# A nanobody on the helices and strands of a DUF4864 protein

Let us begin with the surface that the binder covered. Along one side ran helices, bearing the target's Ile40, Gln43, Phe44, Phe50 and Met53. Along the other lay β-strands, bearing its Met75, Met78, Val96 and the stretch from Gly111 to Met115. This surface belongs to a DUF4864 domain-containing protein from Cyanophyceae.

The target sequence: MSNEITNTDKEAIRRIIIAQIEAFKADDGIQAFLYAAPTIRQQFKSVGNFMRMVRGSYQAVYRPRSVLFGELNEMQGMPAQTVYLMAQTGEIVKAVYLMQQQPSKDWRIAGCFLMPMEEI

The starting nanobody: QVQLQESGGGLVQPGSSLRLSCAASGFWFNNYLMAWVRQAPGKGPEWVSSIVVSSGLAWYATSVKGRFSISRDNPSKTLYLQMNSLRPEDSAVYYCARGVLYHRITETDYRGQGTQVTVSS

This is the structural model for those sequences.
């Protein structure tokens, strides 16, 4: 039993990320916030604060035209999933989702970092 | 209250190494992204590197990739920047800065007073 991420884990991680994006599309802030790990919920304190940040600064995550999964990096038991998002403008945004496994074995998003537009 | 204090700057020759430190206090260090930002005279701020404190996941500006290494020590709440193969264009005031876990890796909400690095022959 290794610390490596299994194929089942990779599928679960993708499913959580897609589910949060679908919650954003539905403007279901409560559900979108529940996919976030406790550290994110503590940092933003409320659904309203979280959704305001996403709408204001994360348009490609809030309303992507397309979602393409990239590399999954494994670092000390915290997978970092690269995701390429096409914004409504057609711009491609590279995001890195930091994933945290909960005691329940479910996955939650512990960070979402937008990369500088240097190269795709 | 958030406090960030940089140290370790100085005047060095091209090709030299320096190690910057940043003492952090007033917040849960482990819950944040930390960054180094530099500013040369007459220029705007330039993002250098960021690290997710909890995981050690790190990113670098293209201009420093392969030469600089960001790290941290959680127990001492200290951020580091190891700068190798320094060049005159690396001369700047270097700022320790705090970011958040849902943001662009180049965005920060607090920064320190800075430490001067001068690379000159």
């Amino acid at each position: 039993m290794s610390n490596e991420i299994t194929n089942t884990d990779k599928e679960a991680i993708r499913r959580i990320i897609i589910a949060q994006i679908e919650a954003f599309k539905a403007d279901d802030g409560i559900q979108a916030f529940l996919y976030a790990a406790p550290t994110i919920r503590q940092q933003f304190k409320s659904v309203g604060n979280f959704m305001r940040m996403v709408r204001g600064s994360y348009q490609a995550v809030y309303r992507p035209r397309s979602v393409l999964f990239g590399e999954l990096n494994e670092m000390q038991g915290m997978p970092a999933q690269t995701v390429y998002l096409m914004a409504q403008t057609g711009e491609i945004v590279k995001a890195v989702y930091l994933m945290q496994q909960q005691p329940s074995k479910d996955w939650r998003i512990a960070g979402c970092f937008l990369m500088p537009m240097e190269e795709i | 209250q958030v406090q960030l204090q940089e140290s370790g700057g100085g005047l060095v020759q091209p090709g030299s190494s320096l190690r910057l430190s940043c003492a952090a206090s007033g917040f849960w260090f482990n819950n944040y992204l930390m960054a180094w930002v530099r500013q040369a005279p007459g220029k705007g701020p330039e993002w250098v590197s960021s690290i997710v404190v909890s995981s050690g996941l790190a990113w670098y500006a293209t201009s420093v990739k392969g030469r600089f290494s960001i790290s941290r020590d959680n127990p001492s709440k200290t951020l580091y920047l190891q700068m190798n193969s320094l060049r005159p264009e690396d001369s700047a005031v270097y700022y320790c800065a705090r970011g958040v876990l849902y943001h662009r890796i180049t965005e920060t909400d607090y920064r320190g007073q800075g430490t001067q690095v001068t690379v000159s022959s």

Every structure and every effect on binding described here was predicted by computation, and none was measured. Residues are numbered sequentially along each chain, without an antibody numbering scheme. Each trial made one substitution in the binder and was compared with the reference, meaning the best design up to that point.

## CDR1 and CDR2 over the strands

Trial 1 made p.Leu33Gln in CDR1, and the variant ranked lower than the starting design. Leucine had rested against the target's Phe113, whereas with glutamine the complex could not be modelled reliably. A polar amide was probably a poorer partner for that aromatic ring than a hydrocarbon side chain.

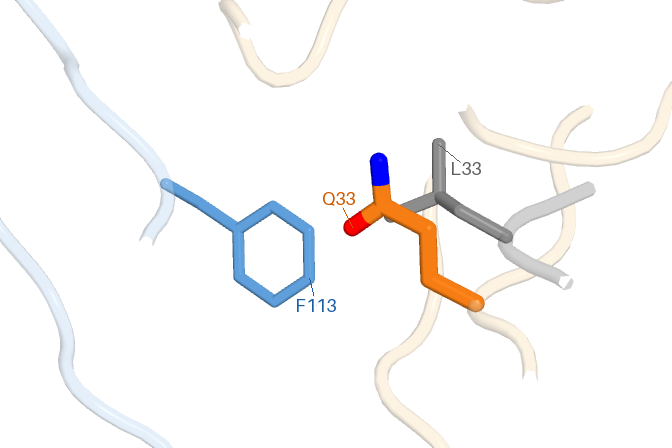
The binder's p.Leu33Gln beside target Phe113, with the old side chain in gray, the new one in orange and the target in blue. Throughout, dashed lines are the polar contacts of just the one model drawn; the text counts only contacts that most of the models share.

In trial 2, p.Leu57Asp in CDR2 was strongly disfavored by the calculation. The leucine had lain against the target's Met75, and the aspartate variant had no dependable placement. We can infer that a charge was costly here, since a carboxylate gives up water and gets little back from a methionine.

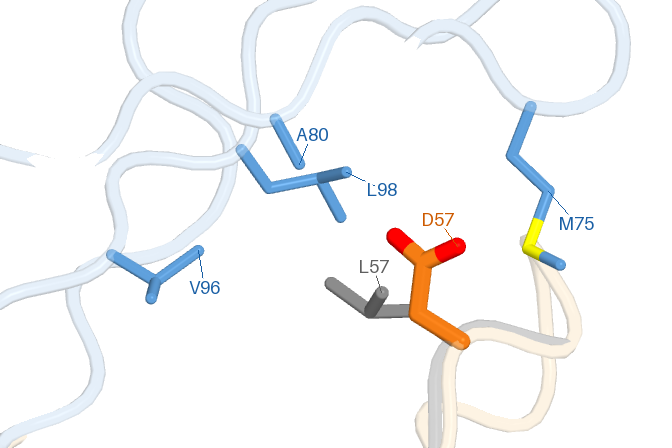
The p.Leu57Asp variant superimposed on the reference pose, with target Met75, Ala80, Val96 and Leu98.

## CDR3 against the helices

Trial 3 took us to CDR3 with p.Tyr102Arg, which ranked far lower. The tyrosine had sat among the target's Ile40, Phe44, Phe50, Met53, Tyr58, Ile109, Gly111 and Cys112, and had formed a hydrogen bond to its Gln20. Arginine gave no trustworthy structure. Its flexible, charged side chain was presumably ill suited to such a largely nonpolar pocket.

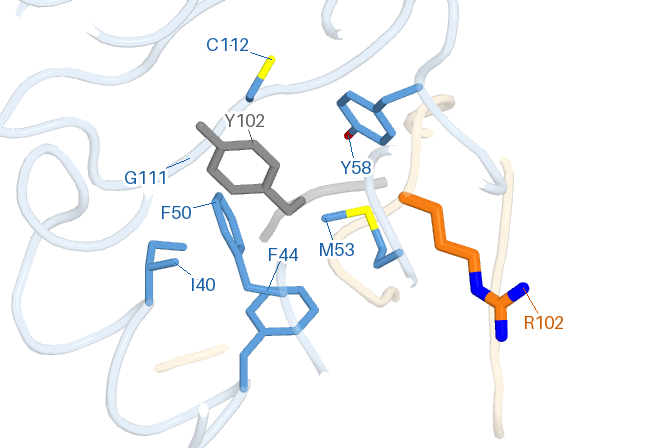
The p.Tyr102Arg variant overlaid on the reference pose, among target residues including Ile40, Phe44, Phe50 and Met53.

What about a different aromatic side chain? Trial 4, p.Tyr102Trp, ranked lower, though the drop was smaller than with arginine. The model was too uncertain to say which of tyrosine's contacts survived. Tryptophan kept the aromatic character, so its larger size may have been the difficulty.

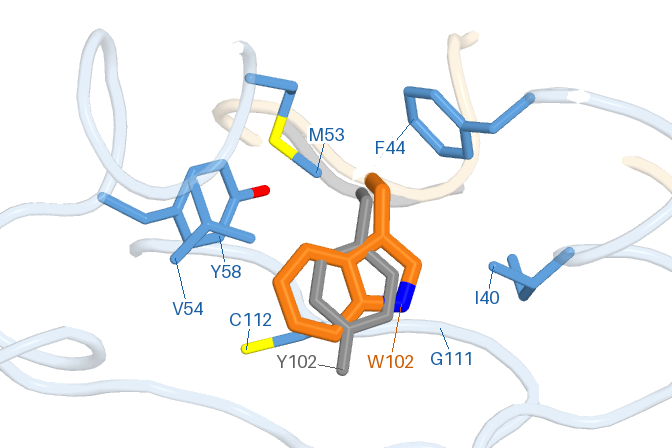
Position 102 in p.Tyr102Trp, with target Ile40, Phe44, Met53, Val54 and Tyr58 among the residues drawn.

Trial 5 introduced p.Val100Pro in CDR3, and the calculation strongly favored it. Valine had leaned on the target's Gln43, while proline only grazed Gln43 and Phe113. The gains appeared elsewhere: the backbone of binder Asn31 formed a hydrogen bond to Gln43, and binder Leu101 settled against the same residue. Because proline restricts the backbone, it may have held the loop in a shape that suited the target. This variant became the reference.

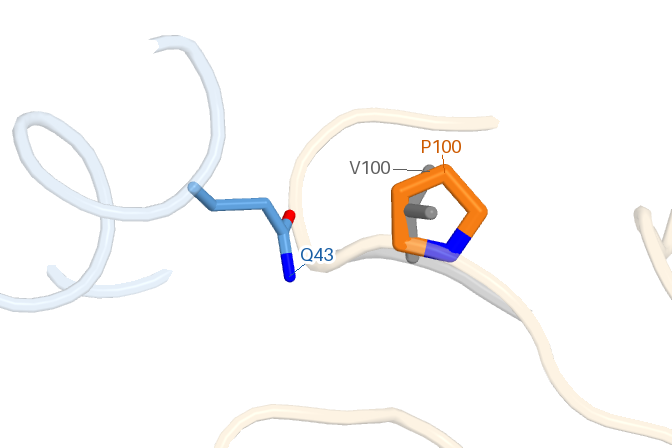
The p.Val100Pro substitution next to target Gln43.

With p.Tyr102Pro, trial 6 ranked far below that new reference. Tyrosine had reached deep among the target's helices, and without it no convincing complex emerged. Proline was probably too short to fill the pocket, and it may also have bent the neighboring backbone away from the target's strand. The same amino acid had thus fared very differently just two positions apart.

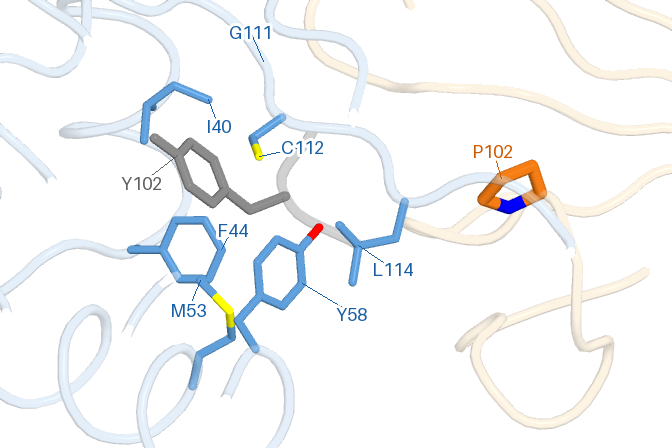
The p.Tyr102Pro variant placed on the reference pose, near target Phe44, Met53, Tyr58, Cys112 and Leu114.

## CDR2 near the target's Met78 and Leu98

Trial 7, p.Val52Ile in CDR2, was heavily disfavored. Valine had touched the target's Phe113, and isoleucine kept that contact while also reaching Val96 and Leu98. Binder Leu101 gained a contact with target Thr39, too. However, binder Ser55 came away from target Met78 and Leu98, and binder Asn31 lost its hydrogen bond to Gln43. One added carbon seems to have been enough to displace other parts of the binder.

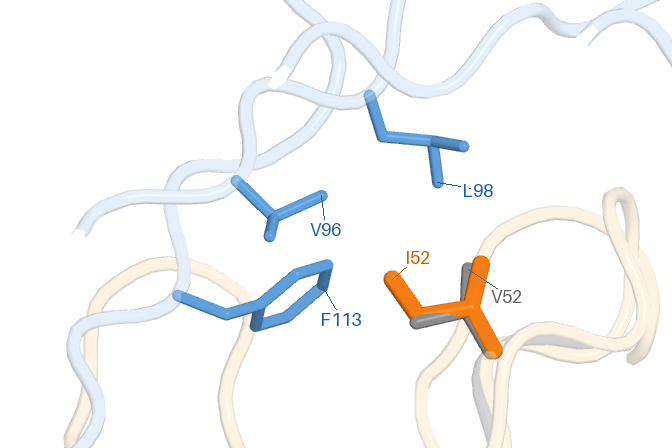
The p.Val52Ile substitution with target Val96, Leu98 and Phe113, the earlier binder superimposed on the new pose.

In trial 8, p.Ser55Val in the same loop ranked higher and was carried forward. Valine met the same target residues as serine, Met78 and Leu98, but probably matched their nonpolar surfaces better than a hydroxyl did. Contacts also shifted elsewhere. Binder Tyr102 exchanged target Ile109 for Val61, binder His103 and Arg104 rearranged around target Tyr58, and binder Leu57 left target Ala80. The benefit may therefore not have been entirely local.

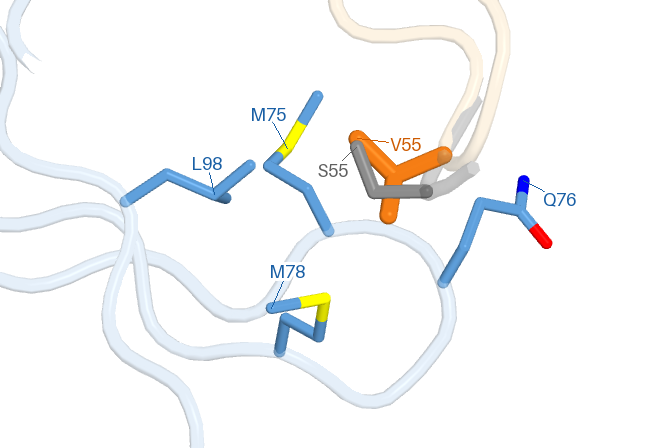
Position 55 in p.Ser55Val, surrounded by target Met75, Gln76, Met78 and Leu98.

## Around the target's Phe113 and the neighboring pocket

Trial 9 put p.Leu101Tyr into CDR3, and the design ranked much lower. Leucine had fitted among the target's Ile40, Gln43 and Phe113 while pairing its backbone with that of Cys112. Tyrosine retained contact with Ile40 and Phe113 and extended to Ala110 and Gly111, but the Cys112 pairing disappeared. So did the backbone bond between binder His103 and target Leu114. The rigid ring likely pried CDR3 away from the strand.

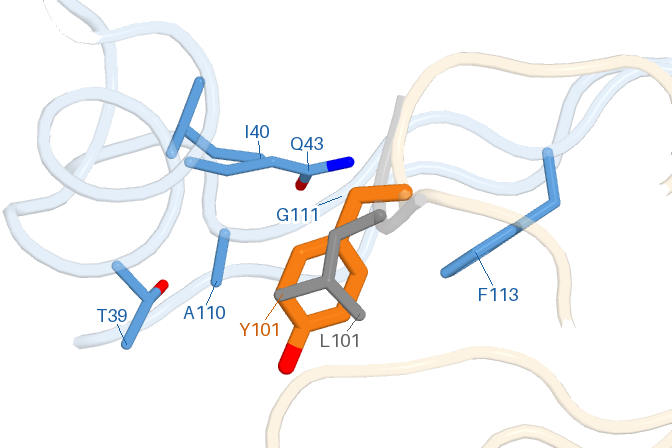
The p.Leu101Tyr substitution amid target Thr39, Ile40, Gln43, Ala110, Gly111 and Phe113.

For trial 10 the substitution was p.Val52Tyr in CDR2, which the calculation strongly disfavored. Position 52 gave up the target's Phe113 and lay against Met78 and Leu98 instead. Meanwhile binder Val55, Leu101 and Tyr102 lost touch with target Leu98, Phe113 and Val61, respectively. As with isoleucine, the extra bulk appeared to come at the expense of other binder residues.

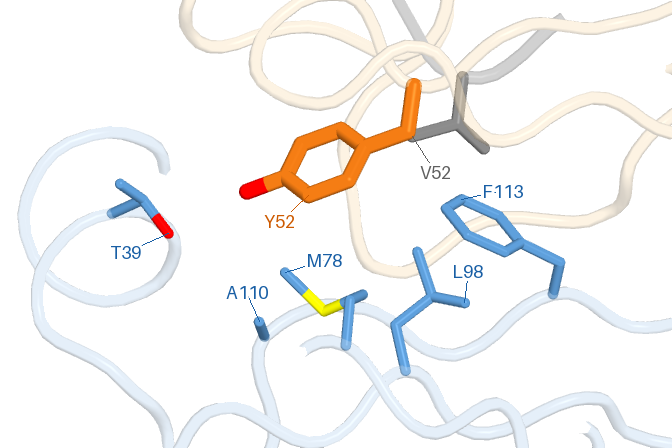
Position 52 in p.Val52Tyr, with target Thr39, Met78, Leu98, Ala110 and Phe113.

Trial 11, p.Tyr102Phe in CDR3, was favored and became the reference. Removing the hydroxyl ended the hydrogen bond to the target's Gln20, and a backbone bond to its Tyr58 went as well. The ring stayed among target Phe44, Phe50, Met53, Val61 and Cys112 and now reached Val54, while binder Pro100 drew closer to target Gln43. Perhaps the bond to Gln20 had never repaid the cost of burying a hydroxyl. Taken with arginine, tryptophan and proline, this suggested a pocket suited to a plain benzene ring.

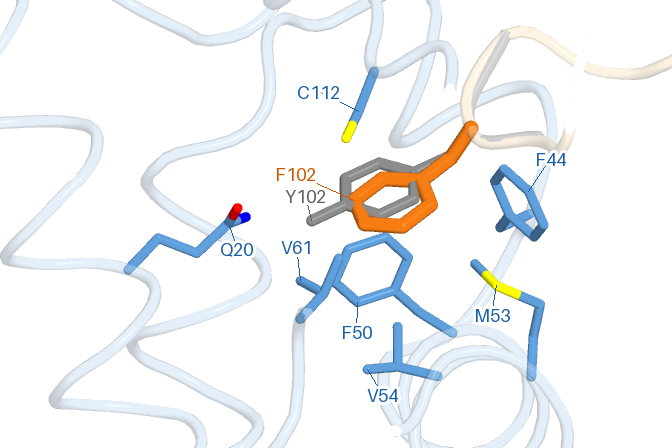
The p.Tyr102Phe substitution with target Gln20, Phe44, Phe50, Met53, Val54, Val61 and Cys112.

Next door, p.Leu101Met in trial 12 ranked about level with the reference, so leucine stayed. Methionine lost contact with the target's Ile40, and binder Pro100 eased off Gln43. Yet the new residue still touched target Gln43 and Phe113 and kept its backbone bonds to Gln43 and Cys112. A flexible nonpolar chain could apparently fit without disturbing the backbone as tyrosine had.

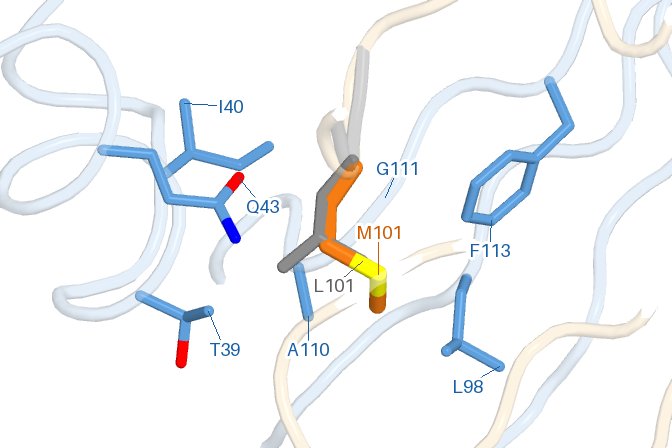
Position 101 in p.Leu101Met, with nearby target residues including Ile40, Gln43 and Phe113.

Trial 13 changed a residue further along CDR3, with p.Ile105Thr, and ranked far lower. Isoleucine had covered the target's Phe113 and Met115. Threonine preserved the backbone bond to target Leu114 but lost those side-chain contacts, and among other shifts binder His103 lost its hydrogen bond to target Tyr58. Although both amino acids are β-branched, threonine was probably too small and polar for this patch.

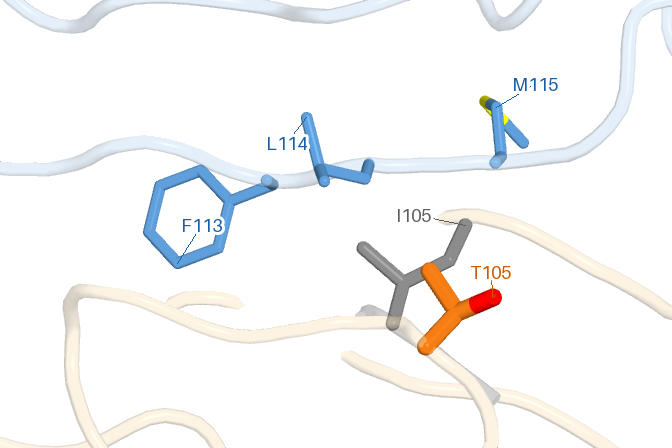
The p.Ile105Thr substitution alongside target Phe113, Leu114 and Met115.

Back in CDR2, p.Val52Leu was sharply disfavored in trial 14. Leucine held on to the target's Phe113 and added Leu98, but binder Val55 lost Leu98, and binder Asn31 and Tyr32 both let go of target Gln43. New contacts with target Asn73, Met78 and Ala80 evidently did not compensate. Isoleucine, tyrosine and leucine all pointed to a space with little room for anything larger than valine.

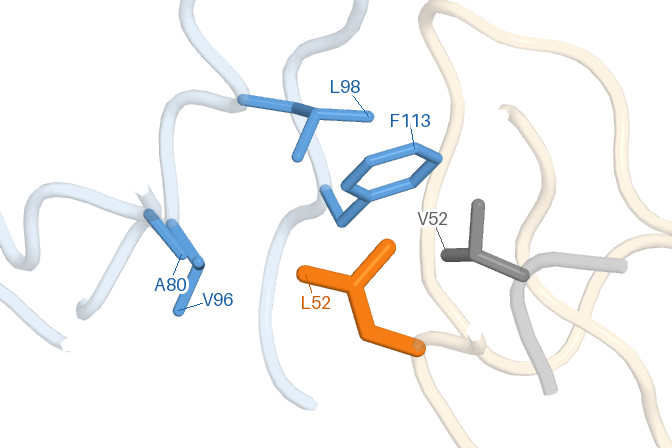
Position 52 in p.Val52Leu, facing target Ala80, Val96, Leu98 and Phe113.

## Beside the target's Tyr58 and Gln43

Trial 15 made p.His103Gly in CDR3; it ranked higher and was kept. Histidine's hydrogen bond to the target's Tyr58 vanished, while the backbone pairing with Cys112 and Leu114 remained. Binder Pro100 also lost contact with target Gln43 and Phe44, as did binder Phe102 with Tyr58. These contacts did not explain the improvement. Glycine may have let the backbone lie more comfortably along the strand, but that is conjecture.

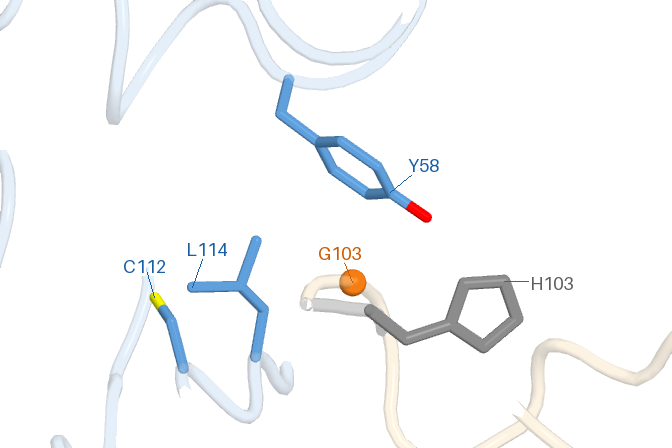
The p.His103Gly substitution near target Tyr58, Cys112 and Leu114.

In trial 16, p.Tyr32Met in CDR1 ranked far below the reference. Tyrosine had rested on the target's Gln43, whereas methionine found no lasting partner. Binder Asn31 lost its bond to Gln43, and binder Val55 separated from target Met78 and Leu98, although binder Phe102 and Glu107 gained contacts with target Tyr58. The aromatic ring may have braced CDR1 and helped to seat CDR2.

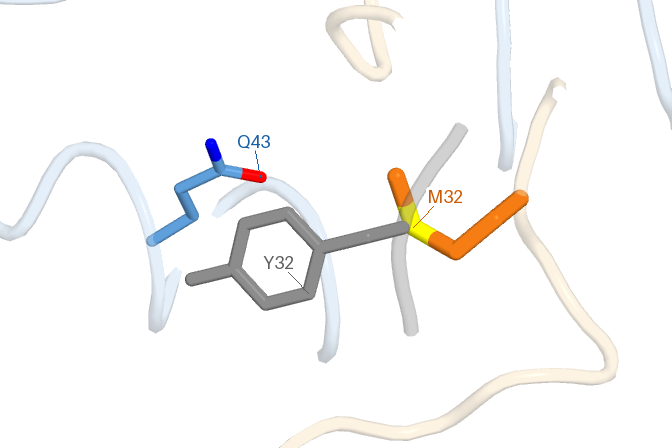
Position 32 in p.Tyr32Met, beside target Gln43.

## The interface as a whole

The best design overall came from trial 15 and carried p.Ser55Val, p.Val100Pro, p.Tyr102Phe and p.His103Gly. It ranked far higher than the start, and its interface was predicted with confidence.

Its sequence: QVQLQESGGGLVQPGSSLRLSCAASGFWFNNYLMAWVRQAPGKGPEWVSSIVVSVGLAWYATSVKGRFSISRDNPSKTLYLQMNSLRPEDSAVYYCARGPLFGRITETDYRGQGTQVTVSS

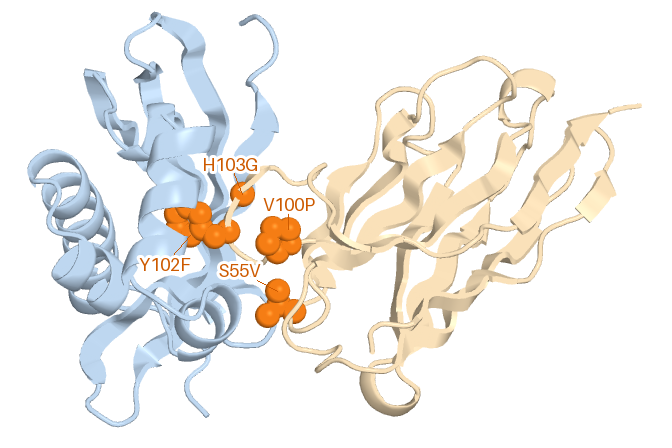
The whole final complex, with the target in pale blue, the binder in pale orange and the side chains that differ from the start as orange spheres.

So what did this target want from a binder? In CDR3, the predictions favored a backbone paired with the target's Cys112 and Leu114 through binder positions 101, 103 and 105. They preferred proline at 100 and glycine at 103, possibly for the shape of the loop. For side-chain contact, they favored phenylalanine at 102 in the pocket among the helices, leucine or methionine at 101, and isoleucine at 105 over target Phe113 and Met115.

Across the strands, the predictions favored a nonpolar cover made of binder Leu33, Val52, Val55 and Leu57. Binder Trp59 lay there too, although it was never varied. At the target's Gln43, the preferred arrangement kept the ring of binder Tyr32 and the backbone bond from Asn31.

The changes to avoid, on these predictions, were polar or charged replacements at binder positions 33, 57 and 105, extra bulk at 52, tyrosine at 101, and loss of the ring at 32. At 102, the calculation disfavored a charge, a larger ring and a proline alike.